Researcher: The target is a bacterial CoA-binding domain-containing protein, with this sequence: MVRPDPHPPEVFDRLRQRGPETRIAVVGASNHPEKYGNVIVRNLAAKGYSVLPVNPHETEIAGLPAWPNLESVPGPVHIVNVVVPPRVTLGVLAKAGELGLPAVWLQDGSFDDVVLEAASKAPFKTVYDACIMVASNFG

The starting design is a 71-residue minibinder: SEEEVFRRAERAFDRLAKRLKRLHKAGKITYVELYERMKRFFKRLKRRLKRSGLAKVWKRFYKKQIGYDPQ

A model of the two together, with the target as the first chain:
Amino acid sequence: MVRPDPHPPEVFDRLRQRGPETRIAVVGASNHPEKYGNVIVRNLAAKGYSVLPVNPHETEIAGLPAWPNLESVPGPVHIVNVVVPPRVTLGVLAKAGELGLPAVWLQDGSFDDVVLEAASKAPFKTVYDACIMVASNFG
Amino acid sequence: SEEEVFRRAERAFDRLAKRLKRLHKAGKITYVELYERMKRFFKRLKRRLKRSGLAKVWKRFYKKQIGYDPQ
């Protein structure tokens, strides 16, 4: 079983750069206030990041413009935060590679061994076994 | 009391966070190392509180520090 290192320093270093210049897409963003995809959007936005919610069915999430897919998100995306089931995550990894995006951050529940093996072969850095809300809390 | 346990956890967390931030600013640890030590603190505290029947105190503490209910 091949897995990437779970905590690549360069992604954590990017996350320390709070402010609108750090742009974070949230794939699996939601308007249900108890769901992980809602809480993450609100949490990161309150910290000053440019948060870019992605959801195929919503045009606005937590008061922010939302986009139907990753390829429609405007401008650079420094971190793709993933909050969808593992089967869906595989497609997100493929799209992130196709778009040349630098980093993917897999929340618990979004990966399994198949996802991690795919990530180990990808051109981007992958974070797992870390919650982006916890990691960004100490910057 | 549950309140005293909660306050002790807050004090311990604050002390650890301040120490780790100083070490990181001084270049003695990386930000990943800071994160991993804080993650270990959360895991140990969670285990201790749940074993003592204080899962409610753990949930309250985590929500205050991170901003959502733990899974």

Where do they meet?

Modeller: The binder's second helix lies across a largely hydrophobic patch formed by target Pro9, Phe12, Val134, Ala135 and Phe138, bordered by target His7, Arg16 and Asp129. Its third helix and tail reach target Asn43, Met133 and Asn137. All structures and outcomes here are computed predictions, not measurements.

Researcher: What does Y31F/Y62W do?

Modeller: It is predicted to improve binding and becomes the working design. In helix 2, binder Phe31 keeps the ring contacts with target Phe12, Arg16, Phe138 and Gly139, giving up tyrosine's hydrogen bonds to the target backbone. In helix 3, the larger Trp62 rests on target Val134, which tyrosine only grazed. Binder Tyr35 also gains a hydrogen bond to the backbone of target Cys131. Either substitution could be responsible.

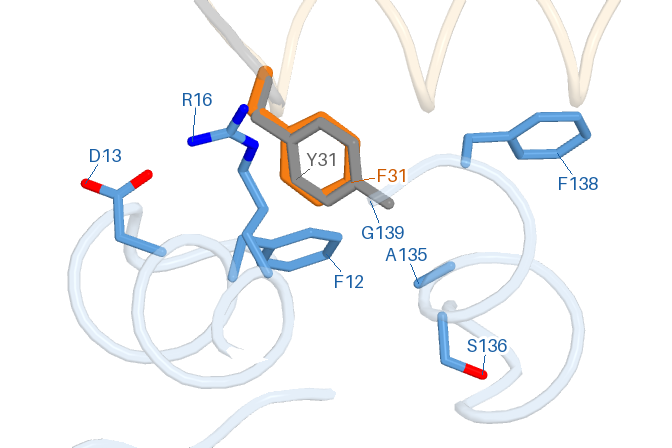
Y31F near target Phe12, Arg16 and Phe138, with the old side chain gray, the new one orange and target residues blue. In every panel, a dashed line is a polar contact in that particular model; the discussion ignores those that don't recur across predictions.

Researcher: And F31D/F42Y?

Modeller: That variant ranks far lower, and the prediction cannot place it reliably. Both original helix 2 rings touch target Phe138. Putting aspartate's charge into a hydrophobic site is probably costly, though Tyr42 may contribute.

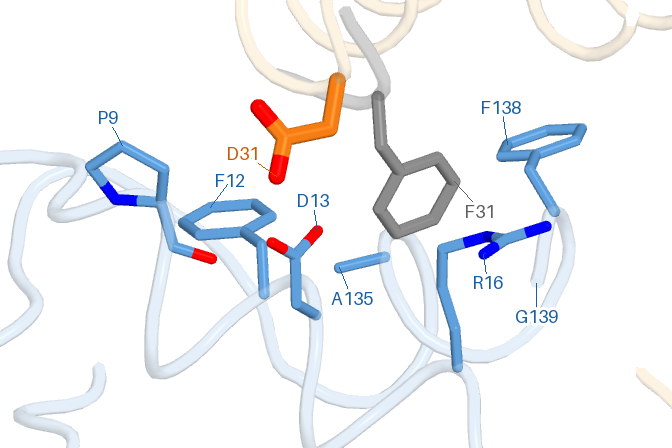
F31D, overlaid on the earlier design's pose, near target Phe12, Arg16 and Phe138.

Researcher: How does E36L fare?

Modeller: It comes out ahead in the prediction and is kept. Binder Glu36, in helix 2, hydrogen-bonds to target His7, whereas leucine only brushes it. The contacts don't explain the gain; leucine's strong preference for helices might help.

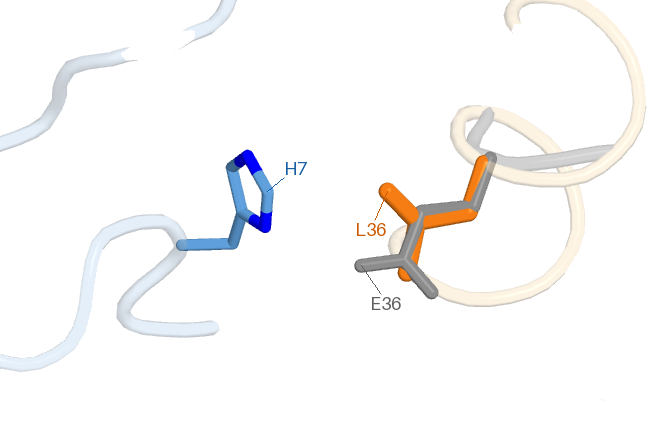
E36L beside target His7.

Researcher: What about K21V?

Modeller: It is predicted to weaken binding, so lysine stays. This helix 1 position loses its faint touch on target Phe138, and binder Phe31 loses contact with target Gly139. Valine, branched close to the backbone, may suit the helix less well.

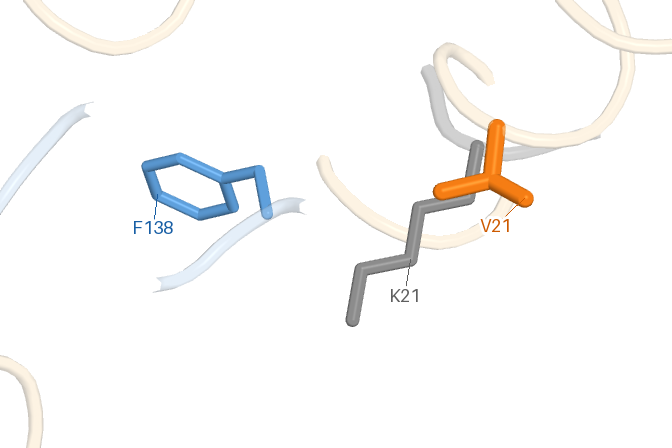
K21V beside target Phe138.

Researcher: What happens with F31Q?

Modeller: It falls far behind in the prediction. Glutamine still reaches target Phe12 and Arg16, but not Phe138 or Gly139, and binder Gln65 loses its backbone hydrogen bond to target Asn137. Binder Lys21 settles against target Phe138 without making up the difference. A polar amide seems a poor replacement for the ring.

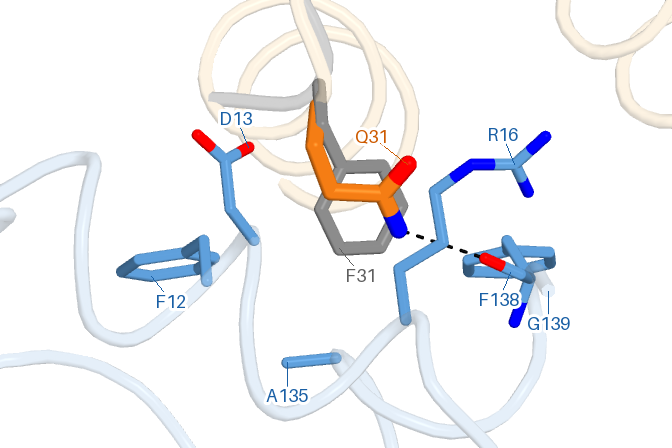
F31Q among target Phe12, Arg16 and Phe138.

Researcher: And A17Y/H24S/F31M?

Modeller: Together they are predicted to be harmless but no help, and are not adopted. Binder Met31 lacks the ring's contact with target Phe138, while Tyr17 in helix 1 reaches that residue and bonds to the backbone of target Gly139. Binder Ser24 hydrogen-bonds to target Arg16, where histidine packed. Elsewhere, binder Tyr35 and Phe42 lose their links to target Cys131 and Val134, respectively. Gains and losses may cancel.

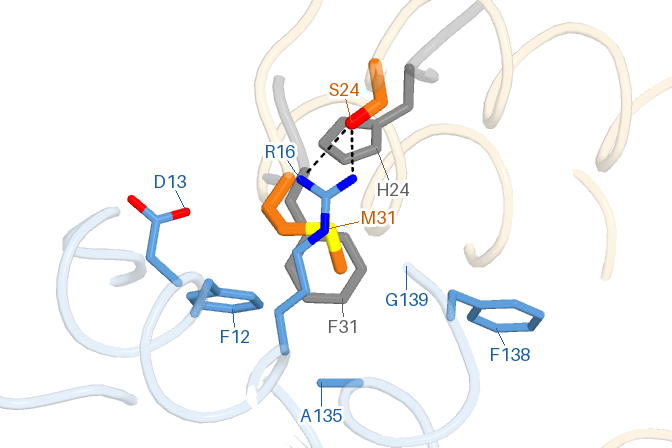
F31M and H24S near target Phe12, Arg16 and Phe138.

Researcher: How about H24D/F31Y/V32W?

Modeller: This variant is predicted to impair binding severely, with no dependable pose to inspect. In the working design, binder His24 leans on target Arg16, and binder Val32 fits against target His7, Pro9 and Phe12. Since the starting design accommodates Tyr31, tryptophan's bulk or aspartate's charge is the likelier cause.

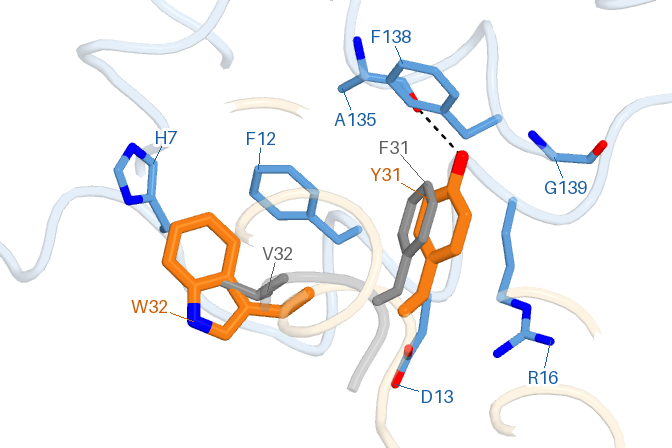
F31Y and V32W near target His7, Phe12 and Arg16.

Researcher: What does F13Y/K39G/F42I give?

Modeller: It ranks lower and is set aside. Binder Tyr13, in helix 1, preserves the contact with target Phe138. In helix 2, Gly39 loses lysine's hydrogen bond to the backbone of target Asp129, and Ile42 only skims target Val134, where phenylalanine covered both Val134 and Phe138. Either loss could matter, as could glycine's flexibility.

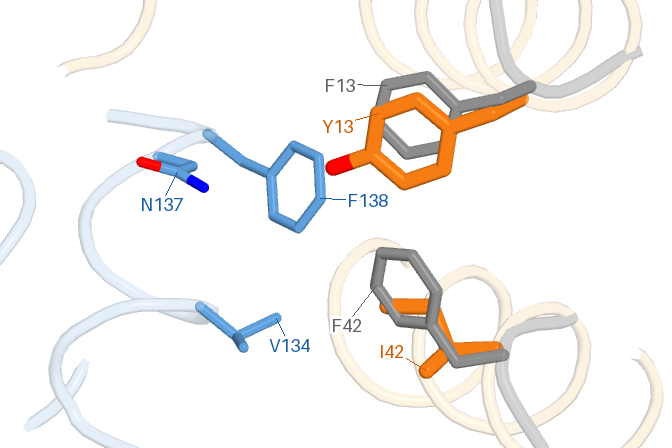
F13Y and F42I near target Val134, Asn137 and Phe138.

Researcher: And F13I/H24W?

Modeller: The pair comes out behind in the prediction. Binder Trp24 lies against target Arg16 as histidine did, but binder Ile13 and Leu34 are both out of contact with target Phe138. Thinner cover over that ring is a plausible reason.

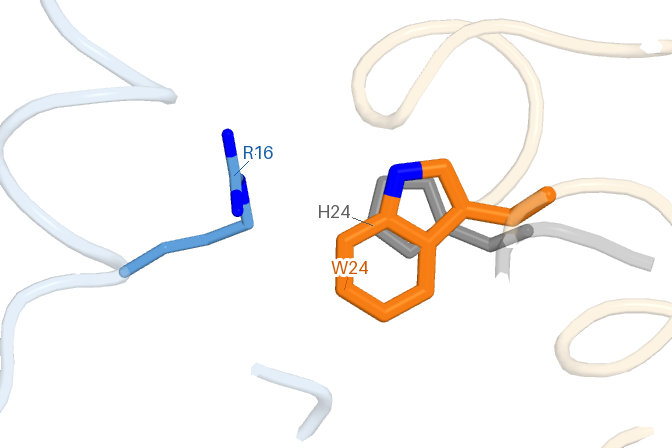
H24W beside target Arg16.

Researcher: What is the effect of G67N?

Modeller: It is predicted to strengthen binding and joins the working design. At the end of helix 3, asparagine hydrogen-bonds to target Asn43, where glycine had no lasting contact. The interface also shifts: binder Ala17 replaces Phe13 against target Phe138, binder Trp62 reaches target Cys131, and binder Phe31 leaves target Gly139. Binder Ile66 trades packing on target Val134 for a backbone bond with target Lys47. The new polar links may anchor this end.

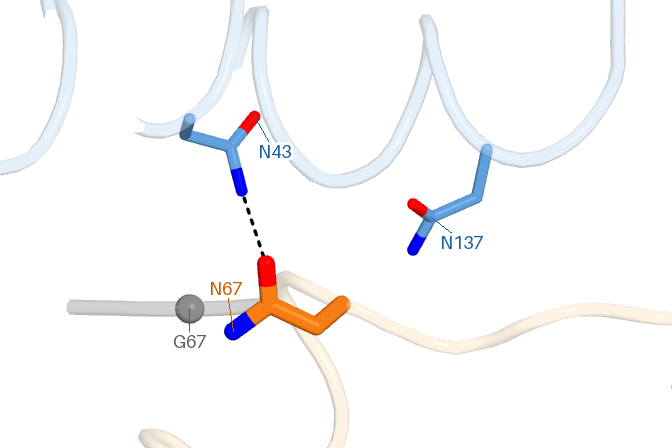
G67N near target Asn43 and Asn137, with the old binder overlaid on the new pose.

Researcher: How does K43R/R60E/Q65L compare?

Modeller: It ranks about level, leaving the working design unchanged. Binder Arg43, in helix 2, forms a salt bridge with target Asp129. In helix 3, Glu60 stays clear of the target, while Leu65 adds contact with target Val134 and retains the backbone bond to target Asn137. Binder Ala17, however, leaves target Phe138. Added contacts need not bring a net gain.

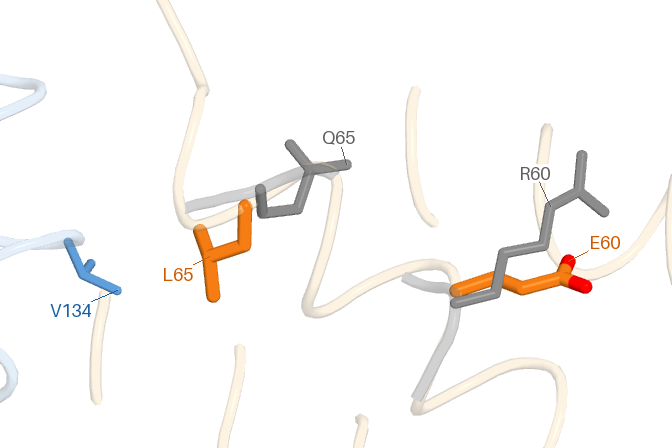
Q65L and R60E, shown with target Val134.

Researcher: What about L54N/Y68F?

Modeller: These loop substitutions are predicted to be very harmful. Binder position 54 has no stable target contact either way. Binder Tyr68 lies on target Phe138, but Phe68 sits on target Arg42 instead, and the binder's links to target Cys131 through Trp62 and to target Lys47 through Ile66 disappear. A rearranged tail may be responsible, though losing Leu54 could also disturb the binder's fold.

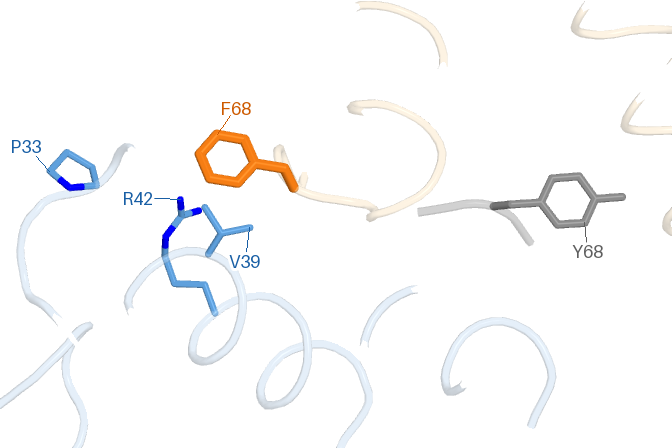
Y68F near target Pro33, Val39 and Arg42, with the old binder overlaid on the new pose.

Researcher: And E4R/F13L/Q65L?

Modeller: This variant ranks higher, and all three substitutions carry forward. Binder Leu65 again adds hydrophobic contact with target Val134, and binder Pro70 now meets target Asn137. Positions 4 and 13 in helix 1 have no persistent target contact before or after. Because Q65L also appears in a variant that ranks level, its effect may depend on its companions, and it cannot take sole credit.

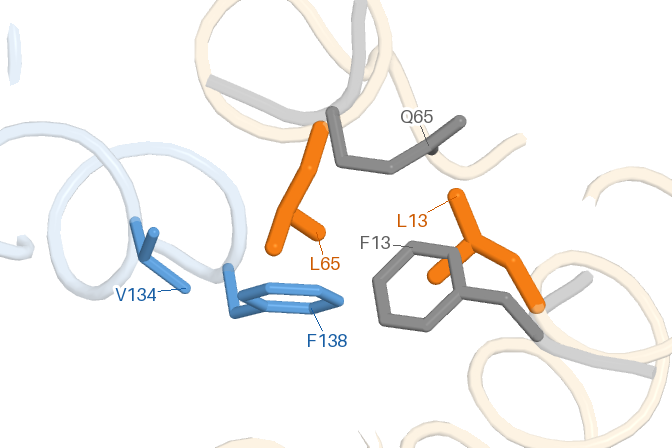
Q65L and F13L, shown with target Val134 and Phe138.

Researcher: What does K39V do?

Modeller: It is predicted to weaken binding sharply. Binder Lys39 forms a salt bridge with target Asp129 and hydrogen-bonds to its backbone. Short, uncharged valine can do neither, which likely explains the drop. Binder Pro70 also loses touch with target Asn137.

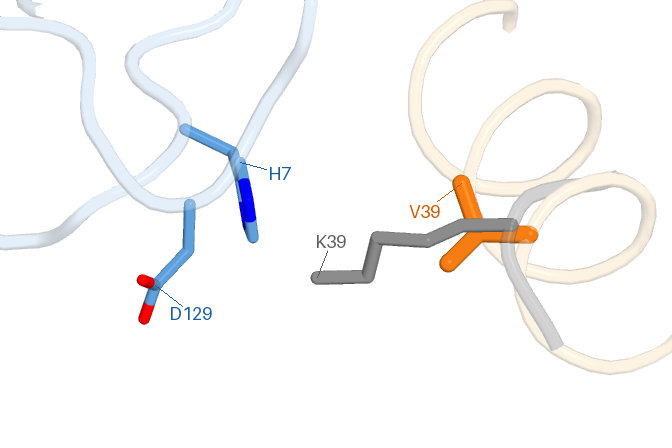
K39V near target His7 and Asp129.

Researcher: How does V32G fare?

Modeller: It ranks far lower. Binder Val32 nestles against target Pro9 and Phe12, while glycine merely grazes target His7. Removing the side chain probably leaves a gap and loosens helix 2.

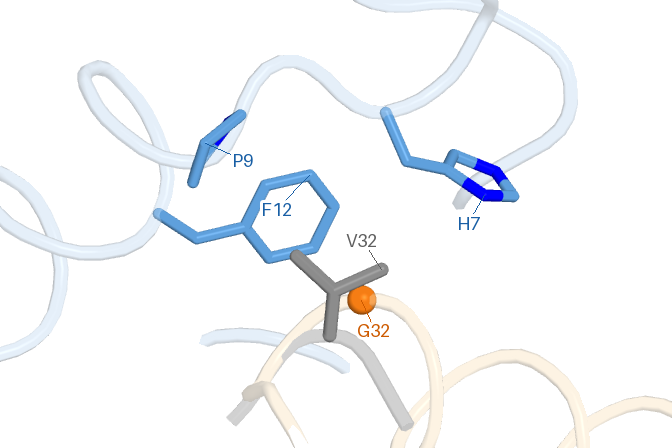
V32G near target His7, Pro9 and Phe12.

Researcher: And V32I/I66L?

Modeller: It comes out far behind in the prediction, despite the conservative chemistry. Binder Leu66 keeps isoleucine's backbone bonds and its contact with target Met133. Binder Ile32 stays on target Phe12 but swaps Pro9 for His7, while binder Leu36 and Trp62 lose target His7 and Cys131, respectively. This suggests a tight fit at position 32, although I66L is not cleared.

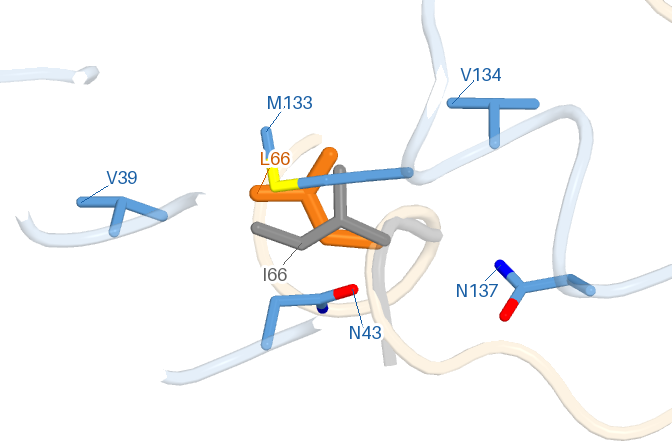
I66L near target Asn43, Met133 and Asn137.

Researcher: Which design is best overall?

Modeller: The one carrying E4R/F13L/Y31F/E36L/Y62W/Q65L/G67N, which ranks far higher than the start and has a confidently predicted interface: SEERVFRRAERALDRLAKRLKRLHKAGKITFVELYLRMKRFFKRLKRRLKRSGLAKVWKRFWKKLINYDPQ

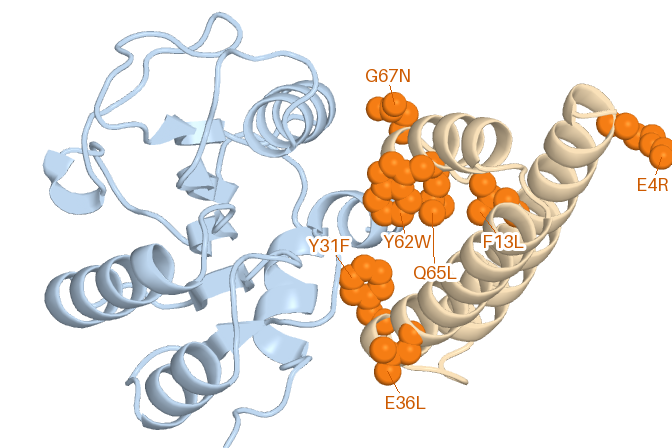
The final complex, with the target pale blue, the binder pale orange and side chains that differ from the start as orange spheres.

Researcher: What does this target want from a binder?

Modeller: The predictions favor hydrophobic cover over target Phe12, Val134 and Phe138. On the binder, that means phenylalanine at 31 and a compact valine at 32, supported by Leu34, Tyr35, Met38 and Phe42. Binder Trp62 and Leu65 extend the cover, though neither is assessed alone, and leucine is preferred to glutamate at 36.

At the edges, they favor specific polar partners: a long, positive Lys39 for target Asp129, and Asn67 for target Asn43, beside backbone hydrogen bonds from binder positions 65 and 66. They argue against a polar, nonaromatic residue at 31, glycine at 32, a short uncharged residue at 39 and valine at 21. Larger residues at 32 and changes at loop positions 54 and 68 also look risky, though that evidence comes only from combined substitutions.